Scientist: How does a nanobody grip a helical surface where charged side chains lie among hydrocarbon ones, serines and glycines? That is the problem posed by this site on protein-N(Pi)-phosphohistidine--sugar phosphotransferase from Vibrionaceae.

The target is: MSNTQEMNEDFEKIIISIVSYSGEAKGYAYEALSLSEEGKFDEVDAMMEQCNVSVRKAHAVQTDLIRQEICGEKIVVSMIMVHAQDHLMTTLSERELIRKMIEQNRRLHRLEQALLNK

The starting nanobody is: QVQLVETGGGLVQPGGSLRLSCTASGFKFSYTLMNWVRQAPGKGLEWLSSILQDGSYKLYADSVKGRFTISRDNAKNTLYLQMNSLQPDDTAVYFCAKGAYVGKVEQFDYWGQGTQVTVSS

Here is the predicted structure of the unmutated complex.
């Protein structure tokens, strides 16, 4: 008897891992944005690095899937896999927008401090 | 500080139901994938279920599929596990865990203290 259930579980784990790491990264990015709105900029950079770590983990899972395909496994693109890729792409886009918003908040904070000192 | 607190465990007869809760603090719960894991007496850790940040996708181990339901309430920072049709081999300490599931339960970032579920006549 073939071990088809174990192969399906491996595929599901790959899909959920891409989505999971993408969600973690998104969460870190929005936490960093919130910290920047509160003026806690010494915490912002650490939080954005956590976001970057999670993004790299999502890419690593995706790369492992591609490596399996190259090594002879037939890959069927499913709608669930497309959905996981969409999560990663939206996370990358939101991270870049959030970086811009954080820079605006840094500039605003510096202007506010200059006004209070004058 | 990240903190996860499980409640709702207890003693139940075979065929019974329990609902576990996990209250989260110290992180943005609504942006975080959550998991349930159990450890039966003398056994290793067994992943049970995962749920996406917004609840739109749920994954279950074959051992609990159809009997257990994972859910979350992001307004209350709370994760749930509804357990139906409980049997003696469901007896375990049940943990919620924060983090990505990549096939190894030891890789979750943070764990709760666990809540004991005992299924016995």
């Amino acid at each position: 008897m073939s071990n088809t259930q174990e192969m399906n579980e491996d595929f599901e784990k790959i899909i959920i891992s891409i989505v999971s790491y993408s969600g973690e990264a998104k969460g870190y990015a929005y936490e960093a944005l919130s910290l920047s709105e509160e003026g806690k900029f010494d915490e912002v950079d650490a939080m954005m690095e956590q976001c970057n770590v999670s993004v790299r983990k999502a890419h690593a899972v995706q790369t492992d899937l591609i490596r399996q395909e190259i090594c002879g496994e037939k890959i069927v693109v499913s709608m669930i896999m497309v959905h996981a890729q969409d999560h990663l792409m939206t996370t990358l886009s939101e991270r870049e927008l959030i970086r811009k918003m954080i820079e605006q908040n840094r500039r605003l904070h510096r202007l506010e401090q200059a006004l209070l000192n004058k | 500080q990240v903190q996860l607190v499980e409640t709702g465990g207890g003693l139940v007869q075979p065929g019974g139901s329990l609902r576990l809760s996990c209250t989260a603090s110290g992180f943005k719960f609504s942006y975080t994938l959550m998991n349930w894991v159990r450890q039966a007496p003398g056994k290793g850790l067994e992943w049970l279920s995962s749920i996406l940040q917004d609840g739109s996708y749920k994954l279950y181990a074959d051992s609990v599929k159809g009997r257990f339901t994972i859910s979350r309430d992001n307004a209350k920072n709370t994760l749930y596990l509804q357990m139906n049709s409980l049997q003696p081999d469901d007896t375990a300490v049940y943990f919620c865990a924060k983090g990505a599931y990549v096939g190894k339960v030891e890789q979750f970032d943070y764990w709760g203290q666990g809540t004991q579920v005992t299924v016995s006549s």

Colleague: Every structure and binding outcome here is computed rather than measured. Numbering is sequential along each chain and follows no antibody scheme. Each variant is compared with the parent sequence, meaning the best design so far.

Scientist: What is the expected outcome of F29L/A100V?

Colleague: Binding is predicted to be comparable, so the parent sequence stays. Binder position 29, in CDR1, has no stable contact either way. In CDR3, A100 rests against target S20 and Y21, and its backbone hydrogen-bonds to target E24. Valine meets target S17 and Y21 in a shifted pose, where gains and losses may cancel.

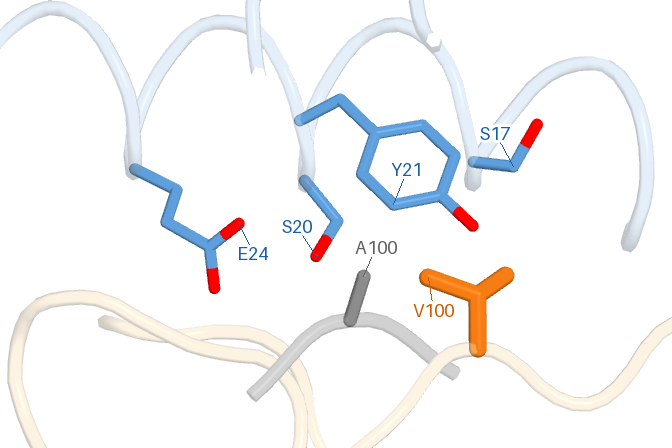
A100V is shown near target S17, S20, Y21 and E24, with the old side chain gray, the new one orange and target residues blue. These views use one predicted model apiece and draw its polar contacts as dashes; some don't hold up in repeat predictions, and the text doesn't count them.

Scientist: Would Y101T make a stronger or weaker binder?

Colleague: Stronger, by prediction, and it is carried forward. This CDR3 position trades a backbone hydrogen bond to target S17 for a hydrogen bond to target Y21. The pose shifts, shedding some contacts while target E31 gains a salt bridge with binder K28 and a hydrogen bond with binder Y31. The benefit may lie partly in that reseating.

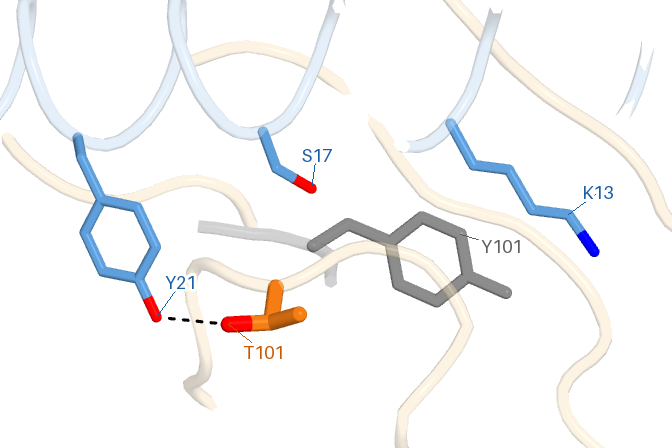
Y101T is shown with target K13, S17 and Y21.

Scientist: How does L52D stack up against the parent sequence?

Colleague: Behind it in predicted binding. The CDR2 leucine covers target I16, V19 and S20, whereas aspartate finds no lasting partner. Binder Y57 also loses hold of target E12 and I80. A charge probably suits this largely nonpolar patch poorly.

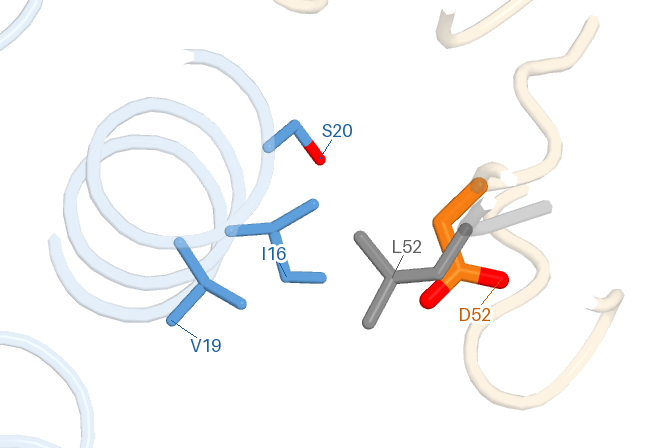
L52D is shown with target I16, V19 and S20.

Scientist: Might T32H bind more poorly?

Colleague: No, it is expected to bind better, and it joins the parent sequence. The CDR1 threonine only grazes target E24. Histidine hydrogen-bonds to that glutamate and lies against both it and target Y28, so its polar ring seems to fill space that threonine cannot reach.

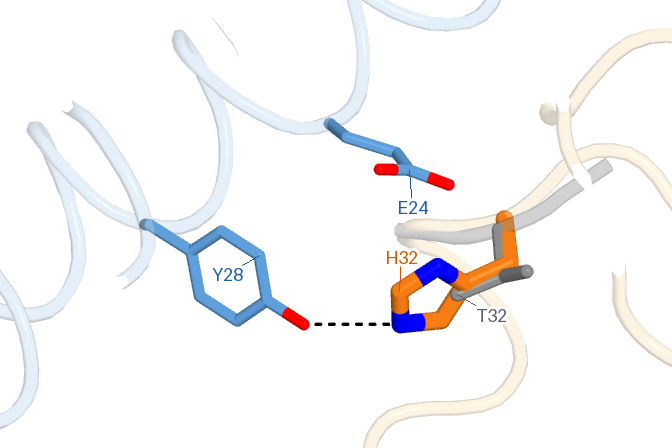
T32H is shown with target E24 and Y28.

Scientist: Does H32F/Q53N compromise binding?

Colleague: Yes, the prediction is that it does. Phenylalanine lies along target G23, E24 and G27 but cannot make histidine's hydrogen bond. In CDR2, the shorter asparagine loses glutamine's hydrogen bond to the target S20 backbone and merely brushes target V19 and H87. Either change could be responsible.

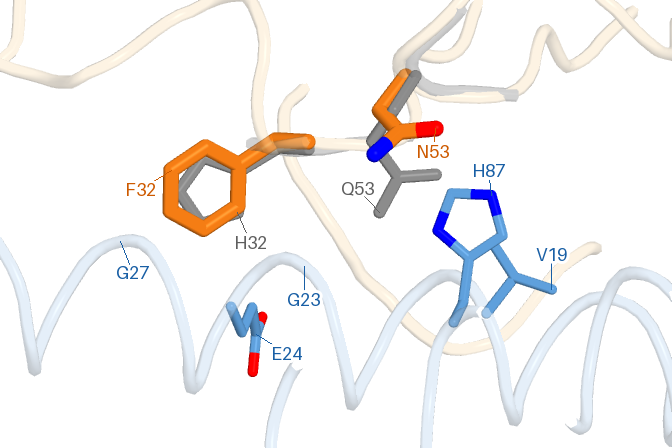
H32F/Q53N is shown with target V19, G23, E24, G27 and H87, with the old binder laid onto the new pose.

Scientist: What should we expect from Y31A?

Colleague: Binding is predicted to be impaired. The CDR1 tyrosine covers target G27, Y28 and E31, hydrogen-bonding to the glutamate and the glycine backbone. Alanine hardly reaches the helix. Glycine leaves an open spot on a helical surface, and a methyl group is probably too small to cover it.

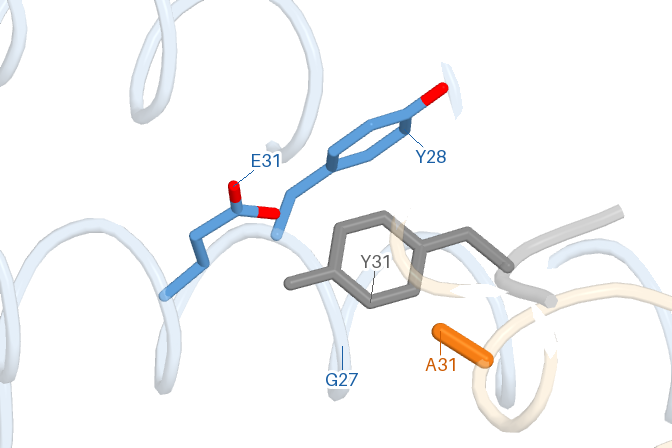
Y31A is shown with target G27, Y28 and E31.

Scientist: Would you call Y31R stronger or weaker?

Colleague: Neither; modelled binding is comparable, so tyrosine stays. Arginine lies along target E24 and Y28 and forms a salt bridge with target E31, which may offset the loss of tyrosine's ring and hydrogen bonds.

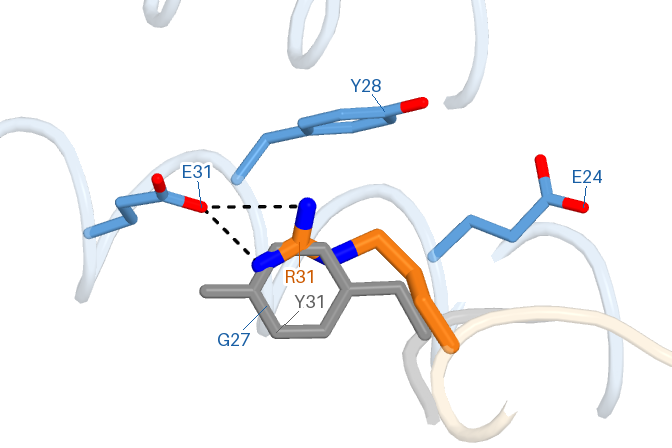
Y31R is shown with target E24, G27, Y28 and E31.

Scientist: Where does V102W stand against the parent sequence?

Colleague: Behind it, as computed. Both CDR3 residues touch target K13 and I16, but valine's backbone hydrogen bond to target S17 disappears. So do the hydrogen bonds from binder Y31 and H32 to target E31 and E24, suggesting that the bulky ring disturbs the fit as far away as CDR1.

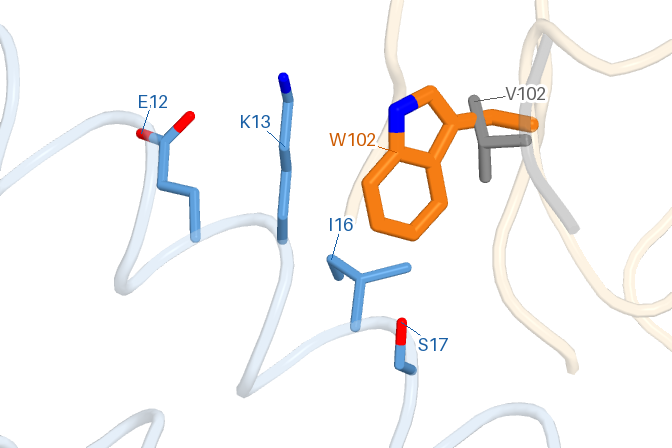
V102W is shown with target E12, K13, I16 and S17, with the old binder laid onto the new pose.

Scientist: Might Q53T weaken binding?

Colleague: No, similar binding is expected, and the parent sequence keeps glutamine. Threonine gives up the hydrogen bond to the target S20 backbone and makes no consistent contact. That bond may matter little, or gains elsewhere may compensate, including a salt bridge from binder D109 to target K57.

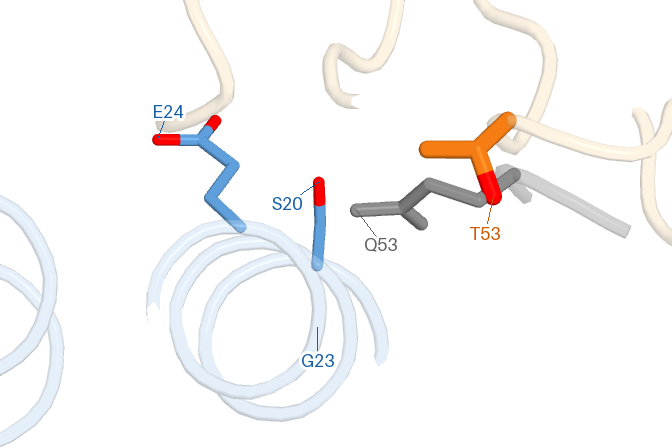
Q53T is shown with target S20, G23 and E24.

Scientist: Does L33N compromise binding?

Colleague: Yes, according to the prediction. Both CDR1 residues sit against target S20, so the local contacts don't explain it. Elsewhere, binder L59 loses target K13 and binder V102 loses target I16. Partly burying a polar amide could also carry a cost.

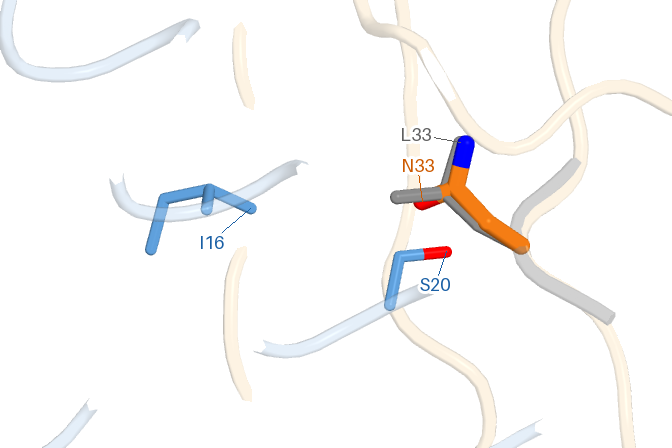
L33N is shown with target I16 and S20.

Scientist: What is the expected outcome of Y31F?

Colleague: Improved binding is predicted, and this becomes the parent sequence. Phenylalanine keeps the ring against target G27, Y28 and E31 without tyrosine's hydrogen bonds. Perhaps those bonds do not repay the cost of taking the hydroxyl out of water.

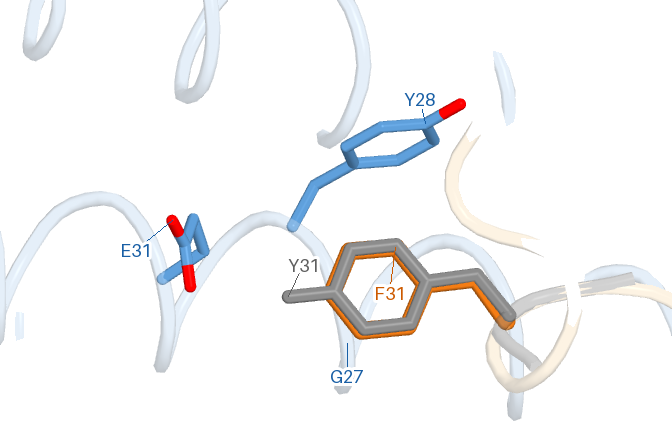
Y31F is shown with target G27, Y28 and E31.

Scientist: With T101L/V102L, is the binder stronger or weaker?

Colleague: Stronger, as modelled, and both changes are kept. Binder position 101 exchanges its hydrogen bond to target Y21 for packing against target K13, I16 and S17. Position 102 leaves target I16 and loses its backbone hydrogen bond, settling among target K13, I14, S17 and V61. Broader nonpolar coverage probably outweighs the hydrogen bonds lost here and elsewhere, though neither leucine can be credited alone.

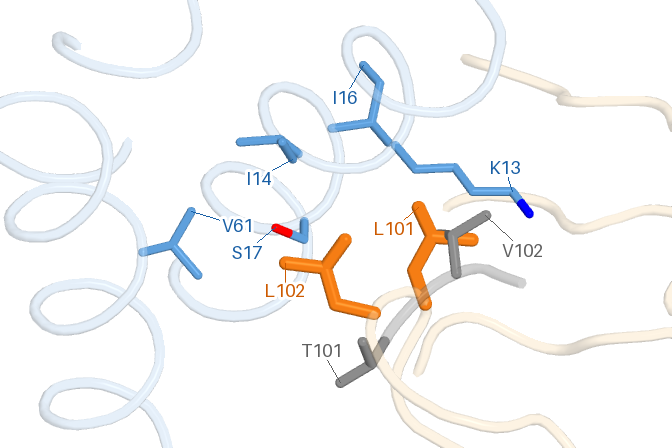
T101L/V102L is shown with target K13, I14, I16, S17 and V61, with the old binder laid onto the new pose.

Scientist: How does F31N stack up?

Colleague: Far behind the parent sequence in predicted binding. Asparagine keeps contact with target G27 but not target Y28 or E31, and binder K28 loses its salt bridge to that glutamate. A small amide appears unable to replace the ring's surface.

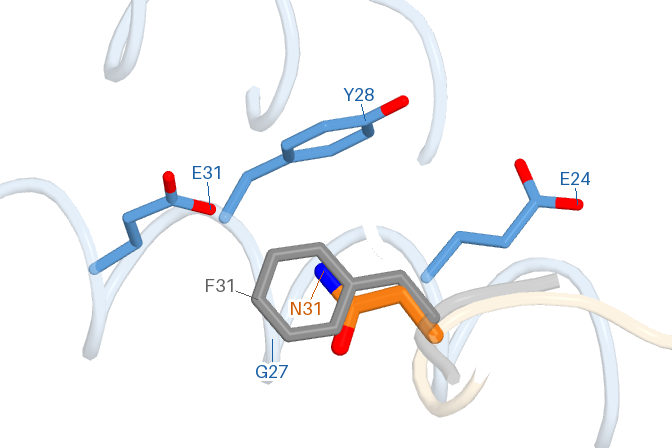
F31N is shown with target E24, G27, Y28 and E31.

Scientist: Might F31W bind more poorly?

Colleague: Yes, far poorer binding is expected. Tryptophan touches target G27, Y28 and E31, as phenylalanine does. However, binder K28 parts from target E31, and binder H32 loses the hydrogen bond it makes to target Y28 in the parent sequence. The larger ring may crowd its neighbours.

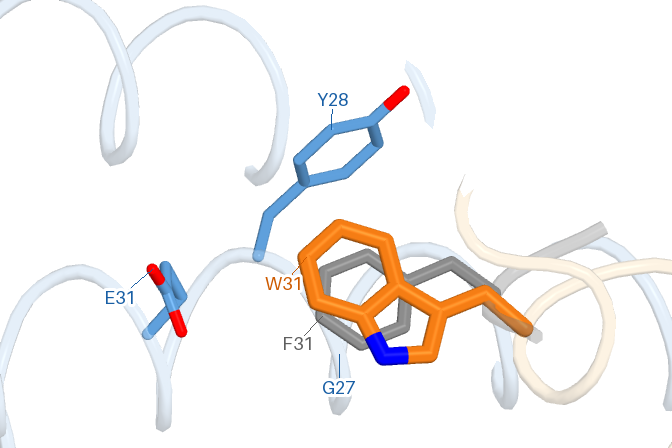
F31W is shown with target G27, Y28 and E31.

Scientist: Does F31Y compromise binding?

Colleague: Yes, it is predicted to. The hydrogen bonds to target E31 and the target G27 backbone return, but neither the ring nor binder K28 now packs against that glutamate. This agrees with the earlier comparison: extra hydrogen bonds need not improve an interface.

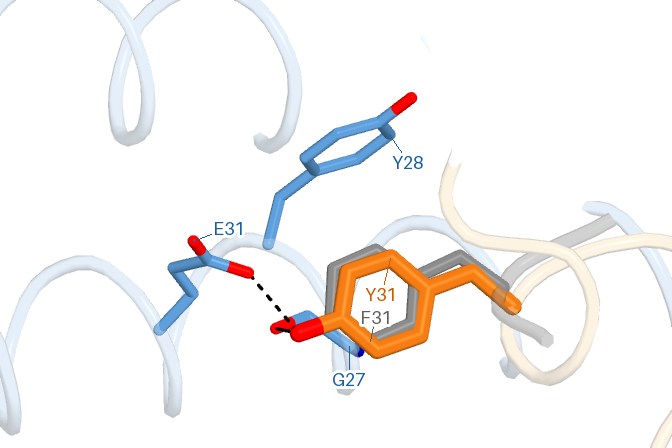
F31Y is shown with target G27, Y28 and E31.

Scientist: What is the forecast for F31R?

Colleague: Greatly impaired binding is predicted. Arginine runs along target E24, G27 and Y28 and forms a salt bridge with target E31. Binder K28 loses its own bridge there, and binder H32 its hydrogen bond to target Y28. Arginine matches tyrosine in the earlier parent sequence, but here it replaces the more favorable phenylalanine and may simply take over the lysine's partner.

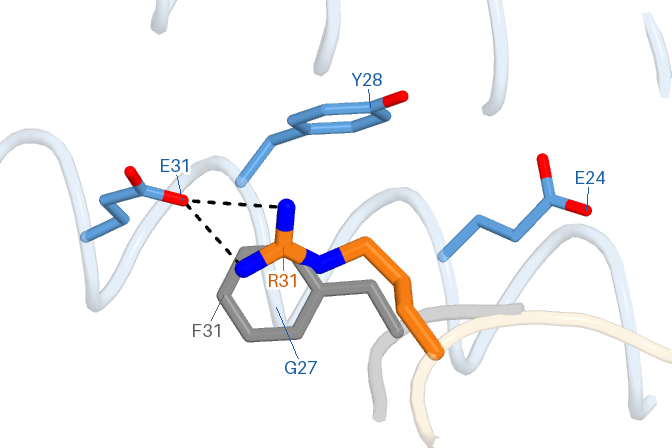
F31R is shown with target E24, G27, Y28 and E31.

Scientist: Would Y57K/L102M be stronger or weaker?

Colleague: Weaker, by prediction. In CDR2, lysine replaces tyrosine's hydrogen bond to target E12 with a salt bridge, keeping target I16 but losing target I80. Methionine retains target S17 and V61 while giving up target K13 and I14. Both changes thin the packing, so either may be at fault.

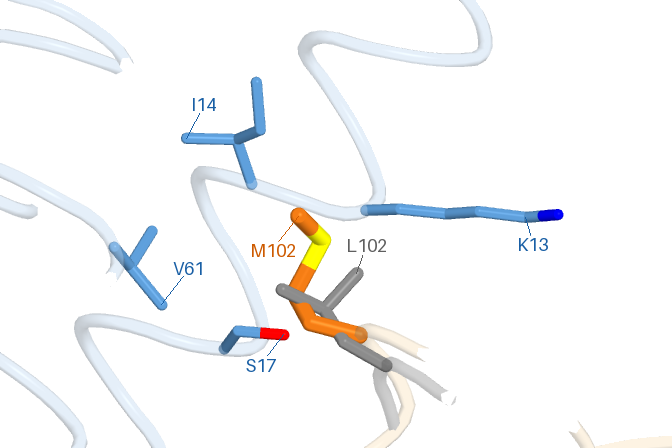
L102M is shown with target K13, I14, S17 and V61.

Scientist: How does L52N compare with the parent sequence?

Colleague: Its computed binding falls behind. Of leucine's partners, target I16, V19 and S20, asparagine keeps only the valine, and binder Y57 loses target E12. Since a neutral amide falls short as aspartate does, lost hydrocarbon surface is a likelier explanation than charge alone.

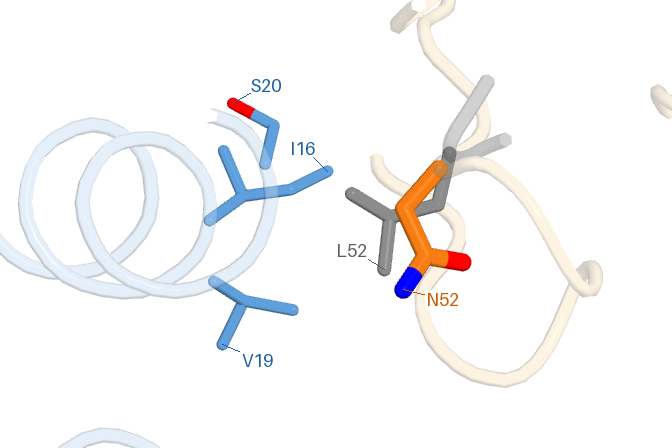
L52N is shown with target I16, V19 and S20.

Scientist: Which design is best overall?

Colleague: The one carrying Y31F/T32H/Y101L/V102L relative to the start. It is predicted to bind far better than the starting nanobody, and its interface is modelled with confidence.

Its sequence is: QVQLVETGGGLVQPGGSLRLSCTASGFKFSFHLMNWVRQAPGKGLEWLSSILQDGSYKLYADSVKGRFTISRDNAKNTLYLQMNSLQPDDTAVYFCAKGALLGKVEQFDYWGQGTQVTVSS

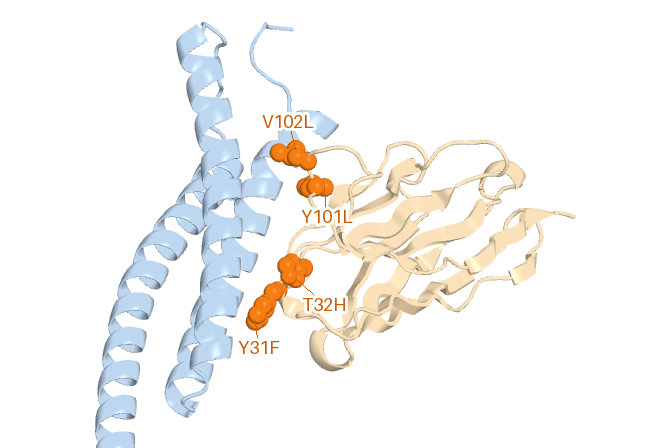
The whole final complex is shown with the target pale blue, the binder pale orange and the side chains that differ from the start as orange spheres.

Scientist: So what does this target want from a binder?

Colleague: The predictions favor well-fitted nonpolar side chains along the helix. At binder position 31 they prefer phenylalanine over target G27, Y28 and E31, with histidine at 32 against target E24 and Y28. They favor leucine at 33 and 52, around target I16, V19 and S20, and the leucine pair at 101 and 102, spanning target K13, I14, I16, S17 and V61.

Polar contacts accompany this packing. Binder K28 pairs with target E31, and binder Y57 hydrogen-bonds to target E12, though no variant isolates either residue. Binder position 53 tolerates threonine.

The predictions argue against small polar residues at binder positions 33 and 52, tryptophan at 31 or 102, and swapping the phenylalanine at 31 for something smaller or more polar, even when the swap offers a new hydrogen bond or salt bridge.